The target is FhuF, a ferric iron reductase from Bacillaceae: MSLPFVQKQSEQIEATNLILPETCEAYIHKLGKAIDSPSLLVSASQFSKWYARAFACRALKLQTTDGKCIDVSLEKTIIHIDSAGDKWKQEIELLSRKPITASWDETIYKVFCDHLTPIWRTLNEITKIPMPTLWENTAVRVFSLYEKAFAKNADMKFRDQLNKDLHYLVYEASGELFGETSNPLYPFYTGDAGTRRRKTCCFYYKTGEGNYCTACPKVCEKS

The starting minibinder is: MKDKRVIISLEEDADDDDLYLFSVVIVDKNGNSREYFFFAFKDDIEDAIKSILERYKGYKFEIKL

This is the structural model for those sequences.
Amino acid sequence: MSLPFVQKQSEQIEATNLILPETCEAYIHKLGKAIDSPSLLVSASQFSKWYARAFACRALKLQTTDGKCIDVSLEKTIIHIDSAGDKWKQEIELLSRKPITASWDETIYKVFCDHLTPIWRTLNEITKIPMPTLWENTAVRVFSLYEKAFAKNADMKFRDQLNKDLHYLVYEASGELFGETSNPLYPFYTGDAGTRRRKTCCFYYKTGEGNYCTACPKVCEKS
Amino acid sequence: MKDKRVIISLEEDADDDDLYLFSVVIVDKNGNSREYFFFAFKDDIEDAIKSILERYKGYKFEIKL
């Protein structure tokens, strides 16, 4: 035990620790115990689902509504784990909330290239989870934000904005903004929201609280 | 300790894992703020909110569900 990055009272780490293989592995191992995960790979999958949801949802939502971005740098992001209660809890804290005017490209670069993508690569390195699984876990959260969460209360003007922004994210934003050679969301944008099926397994069903997700490729609903 | 605020908002209904996503914005007396997110199963939401109310006693609360 050479890296005491977790404090006893509030088991927390800076997100910068998630791009260092040894500290990332220690964190994912602890997370896996809290959710009864059978492996680091399964744990990494669950982490990426939750992390992409909270992180991308805040930043992308702000860009869509206000044309602004907050400081989502790794050193301004704190991850808390509360494993002492009856249920596993994870908190993600942003130390700065001051928004500044930003282009879509600036926001995508800050959220993905400078933040999520380095973490995904570290998870891939330490757990061998395929990058496509991590990107699909991410893509599902982005699509859900624009197709479900926003749409519930959207008027016609806002629905047009949502469609425009999702189209930009999926079809027009270059892979370089994601820190990839090609746009990593595009391959997963198939069919309509109600009929879209995942190409990769998220492994939720392998955890102690888990079940098959509604879009799971392992579940056949055909007659 | 005037106008210190906590704003608790439901950001998304339950996902495929049955987890709800909440945001919590903490505003200090100088107007500086920070934000964190937490996930909760439906049955844990009430207890999670009560925990936040206790943690930030003395703050003015706004709860957006």

The site combines a target strand, Q90 to S96, with nearby helices and loops rich in positive residues, including R53, R58, K61, R97 and R141. The binder's third strand pairs with that target strand, while its acidic stretch from E11 to D17 reaches toward the helices. All structures and binding effects described here, however plausible, are computed rather than measured.

What would you expect from E12→W/D15→S, in the binder's first strand and the following loop? Expect much weaker predicted binding. In the starting design, E12 forms a salt bridge with the target's R53, and D15 with its R53 and R141. The mutant has no reliable pose. Removing two negative charges from beside these arginines is a likely cause, though the bulk of tryptophan may contribute.

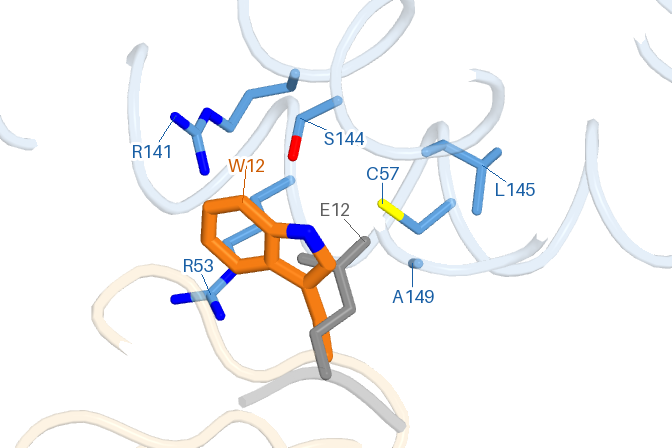
E12→W overlaid on the earlier pose near target R53, R141 and A149, with the old side chain gray, the new one orange and target residues blue. These views use one predicted model apiece and draw its polar contacts as dashes; the discussion ignores those that don't recur across predictions.

True or false: F37→L/F41→E, both in the binder's third strand, loosens binding. False; predicted binding is tighter. L37 keeps phenylalanine's backbone hydrogen bond to the target's I92 and its packing against A54 and R58, though it packs less widely. E41 trades contact with the target's E209 for a salt bridge to K87. Binder S33 also gains a backbone bond to target R97, extending the pairing. Either replacement could be responsible, and both carry forward in what becomes the current lead.

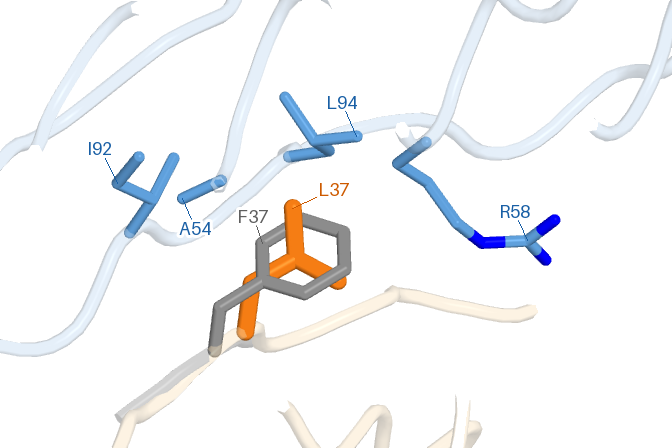
F37→L beside target A54, R58, I92 and L94.

Is E35→K/F38→W, in the same strand, bad news for binding? Yes, the prediction is far worse, with no dependable pose. Binder E35 bridges the target's R58 and R97, so lysine would put a positive charge between two others. F38 rests against the target's F5 and E91, where tryptophan might also fit poorly.

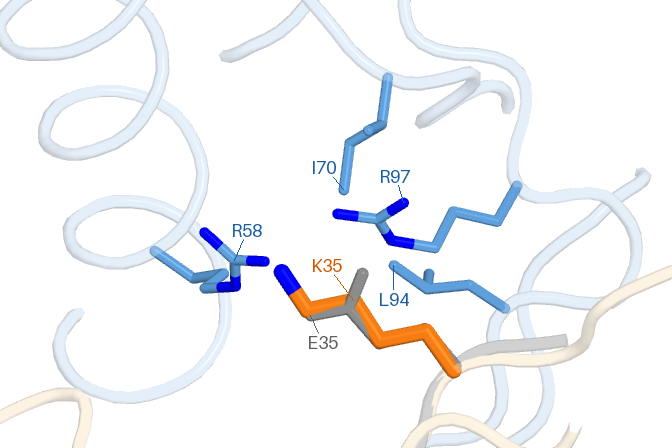
E35→K superimposed on the earlier pose, with target R58, L94 and R97.

What should happen with E35→D/I52→L, the latter in the binder's helix? Expect a large drop in modelled binding. Aspartate keeps the salt bridge to the target's R58 but loses R97, presumably because it is one carbon shorter. Binder V25 and S33 lose their hold on R97 too. L52 touches the target's P4 just as isoleucine does, although that does not prove it harmless.

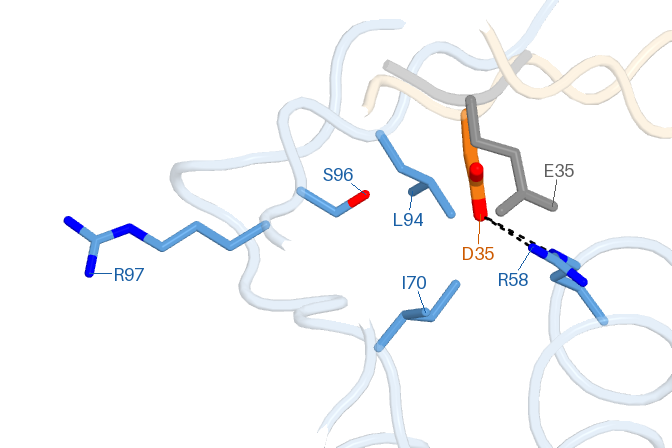
E35→D with target R58, L94 and R97.

True or false: D15→Y/F38→K binds less tightly than the current lead. True, and by a wide predicted margin. Tyrosine gives up the binder loop's salt bridge to target R141 for packing on V140, R141 and S144 and a hydrogen bond to V140's backbone. K38 still lies against the target's F5 and E91, but without an aromatic ring. The new contacts apparently cannot make up for the lost charge, the lost ring or both.

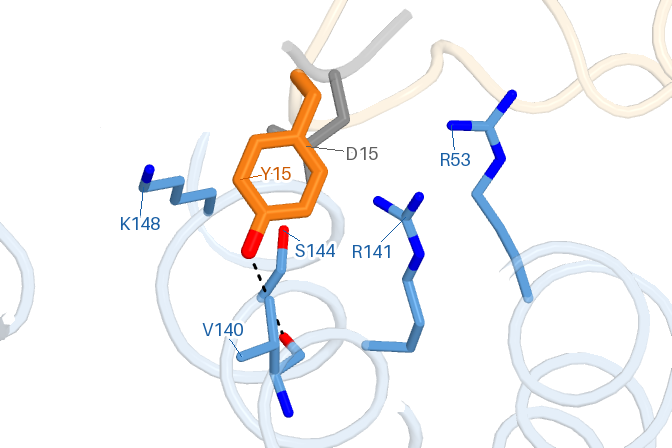
D15→Y among target V140, R141 and S144.

Does L19→V/R55→Q, in the binder's second strand and helix, hurt binding? Yes, it is predicted to hurt greatly. V19 preserves a backbone bond to the target's R53. Binder R55, however, hydrogen-bonds to the target's Q7 and the backbone of L3, P4 and F5, whereas glutamine merely touches V6. Arginine's long reach and multiple donors probably matter here, though the salt bridge from binder E41 to target K87 also disappears.

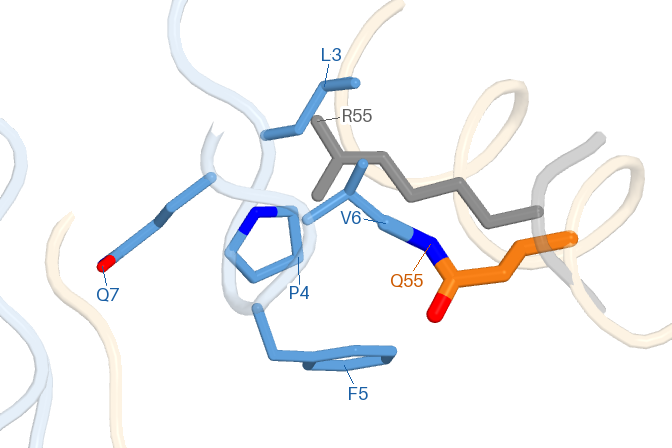
R55→Q beside the target segment from L3 to Q7.

What would you expect from D13→E/E35→Q? Expect weaker computed binding. In the binder's loop, E13 retains the backbone bond to target R53 and the salt bridge to K152. Q35 hydrogen-bonds to the target's R58 but forms neither of glutamate's salt bridges, and binder V25 and S33 again let go of R97. Since glutamine is nearly the same size as glutamate, the missing charge is the likelier explanation.

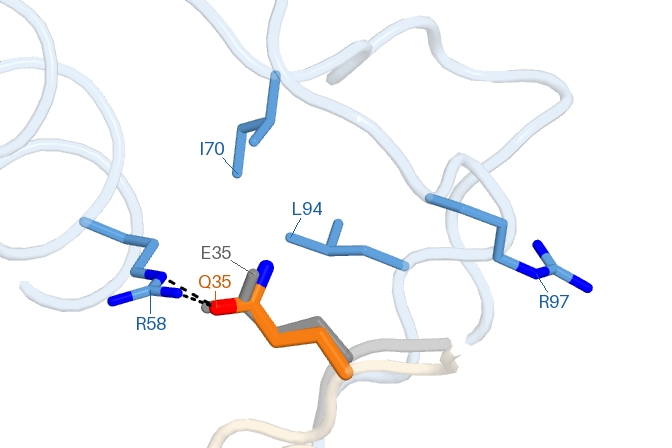
E35→Q with target R58, L94 and R97.

True or false: R34→L/I52→L weakens binding. True; the predicted loss is large. On the binder's third strand, R34 forms a salt bridge with the target's E93 and packs against M1 and L95. Leucine keeps only the L95 contact, so the lost charge pair is a reasonable suspect. L52 still meets the target's P4, but it has now appeared in two much poorer mutants and may share the blame.

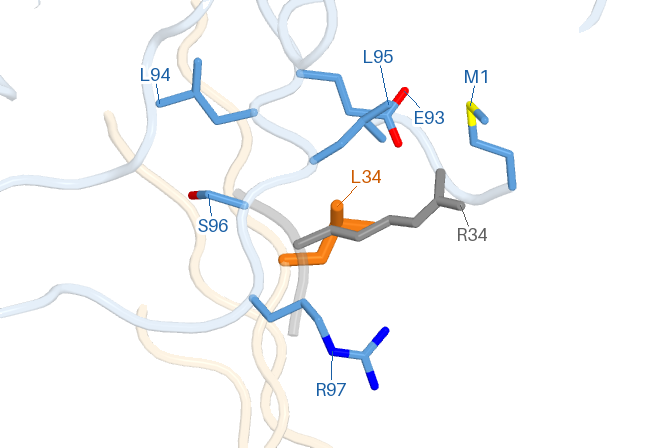
R34→L near target M1, E93 and L95.

Is E41→F/I52→M bad news? No, it is predicted to be neither good nor bad, and the current lead stays. Restoring phenylalanine removes the salt bridge to the target's K87 and leaves no lasting contact, while methionine continues to pack on the target's P4. That bridge therefore looks dispensable, unless methionine compensates for it. This hints that L37 supplied the earlier gain, without isolating it.

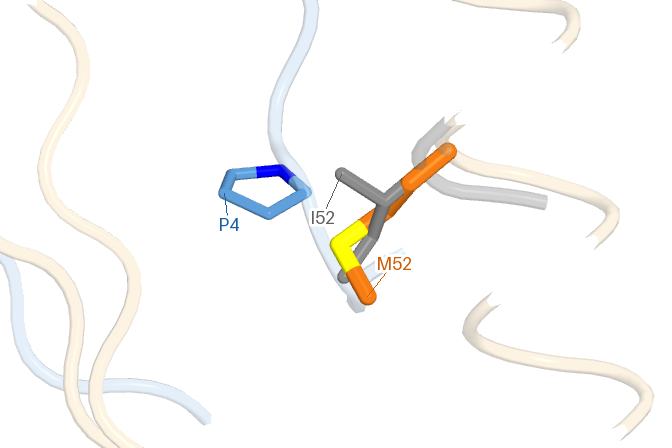
I52→M against target P4.

What should D15→E/R34→W do? Expect predicted binding to weaken. E15 holds on to the salt bridge with the target's R141 and adds a hydrogen bond to S144, though binder D16 loses its bond to target T214. Tryptophan, like leucine, packs on the target's L95 but cannot form a salt bridge with E93. Hydrophobic contact again seems an incomplete substitute for arginine.

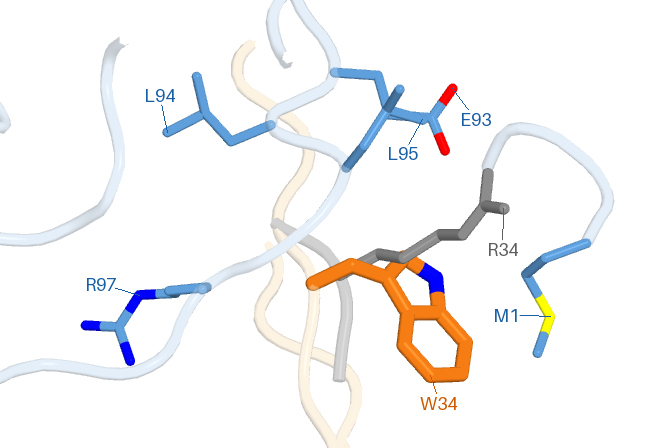
R34→W near target M1, E93 and L95.

True or false: D13→E/Y36→E binds less tightly than the current lead. True, according to the prediction. Y36, on the binder's third strand, lies against the target's L3, P4, E91 and E93 and hydrogen-bonds to E93. Glutamate forfeits this and brings a negative charge close to both target glutamates, which probably repel it. E13 again keeps its bonds to the target's R53 and K152, making it the less obvious cause.

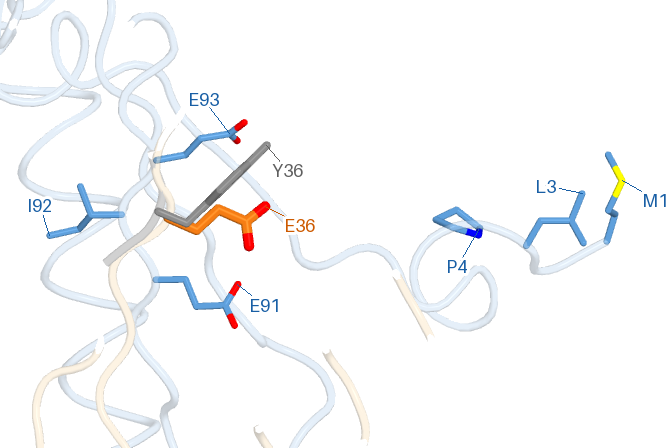
Y36→E with target L3, P4, E91 and E93.

Does L21→N/V25→I, in the binder's second strand, harm binding? No, predicted binding improves, and both replacements join the current lead. L21 only grazes the target's R53 and A54, and asparagine makes no persistent contact. I25 packs on the target's R97 as valine does, perhaps more snugly with its extra carbon. Elsewhere, binder D13 takes over from E12 in bridging target R53, A14 meets target A149, and E11 loses some bonds. These contacts do not clearly explain the gain.

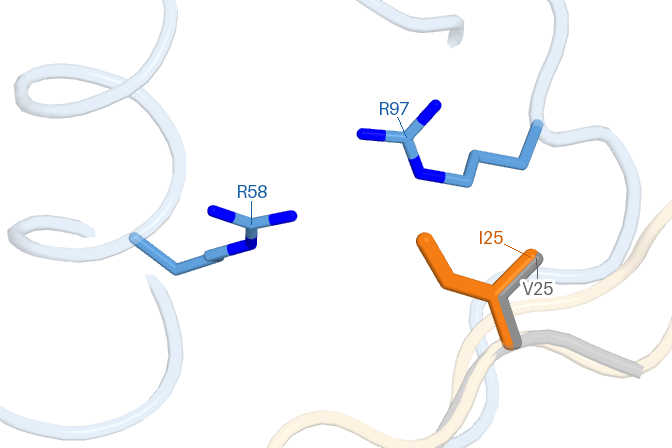
V25→I beside target R58 and R97.

What would you expect from D17→E/R34→V? Expect far weaker modelled binding, with no trustworthy pose. D17, in the binder's loop, has no steady partner in the current lead. R34 still pairs with the target's E93, which short, uncharged valine cannot do, so that replacement is the more probable cause.

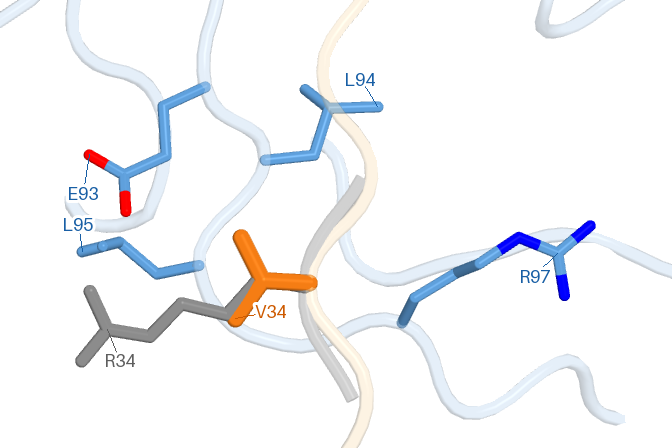
R34→V overlaid on the earlier pose, near target E93 and L95.

True or false: E11→Q/R34→V loosens binding. True; it is predicted to be much looser, and the pose is again uncertain. Glutamine removes the charge that pairs the binder's first strand with target K61, while valine removes the one facing target E93. The shared valine points toward position 34, but leaves the importance of E11 unsettled.

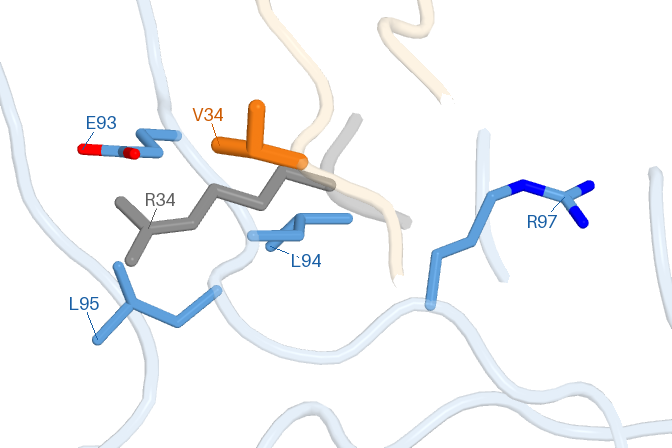
R34→V placed on the earlier pose, with target E93, L94, L95 and R97.

Is N32→H/E35→K, in the binder's third strand, bad news? Yes, very bad in the prediction, which finds no convincing pose. N32 only brushes the target's K98, so it has little contact to lose. Lysine at 35 would turn attraction to the target's R58 and R97 into repulsion, the more plausible explanation.

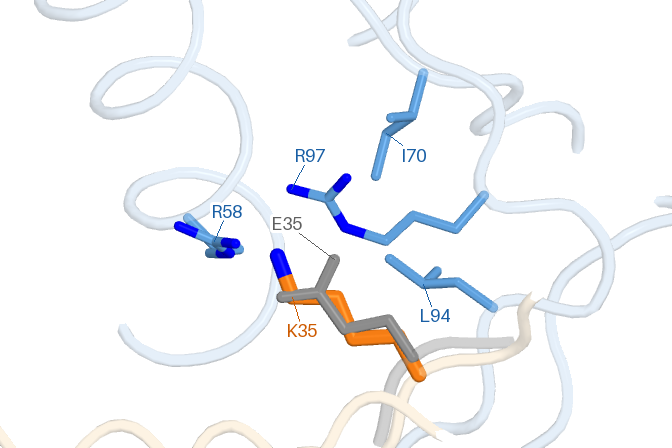
E35→K superimposed on the earlier pose, near target R58 and R97.

What should happen with A14→I/E35→K? Expect a steep fall in predicted binding, again without a reliable pose. A14, in the binder's loop, packs against the target's A149, and isoleucine might crowd it. But K35 has now given this result with three different companions, which strongly suggests that the target's R58 and R97 disfavor a positive charge there.

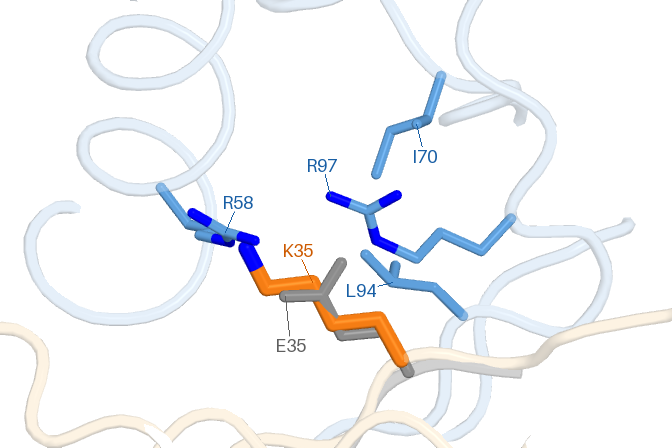
E35→K overlaid on the earlier pose, with target R58, I70, L94 and R97.

The best design overall carries L21→N/V25→I/F37→L/F41→E. It has a confidently modelled interface and is predicted to bind far better than the starting design. Its sequence is: MKDKRVIISLEEDADDDDLYNFSVIIVDKNGNSREYLFFAEKDDIEDAIKSILERYKGYKFEIKL

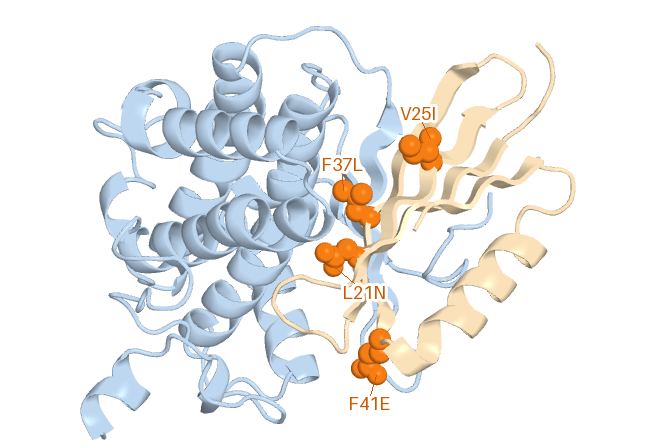
The final complex, with the target pale blue, the binder pale orange and side chains that differ from the start as orange spheres.

For this target, the predictions favor a binder strand whose backbone pairs with target I92, L94 and R97 and whose side chains match the local charges. They favor glutamate at binder position 35, long and negative enough to bridge target R58 and R97, and arginine at 34, facing target E93. Aromatic Y36, F38 and F39 supply packing, while medium-sized hydrophobic side chains suit positions 25 and 37, against target R97 and R58. Binder R55 appears valuable for gripping the target's N-terminal backbone, as do the acids at 11, 12, 13 and 15 for meeting target K61, K152, R53 and R141. Position 41 seems more forgiving.

Because every mutant carries two replacements, individual preferences remain inferences. With that caution, the predictions argue against shortening, neutralizing or reversing the charge of binder E35, making position 34 hydrophobic, placing an acid at 36, shortening R55, putting leucine at 52, or stripping negative charge from the acidic stretch.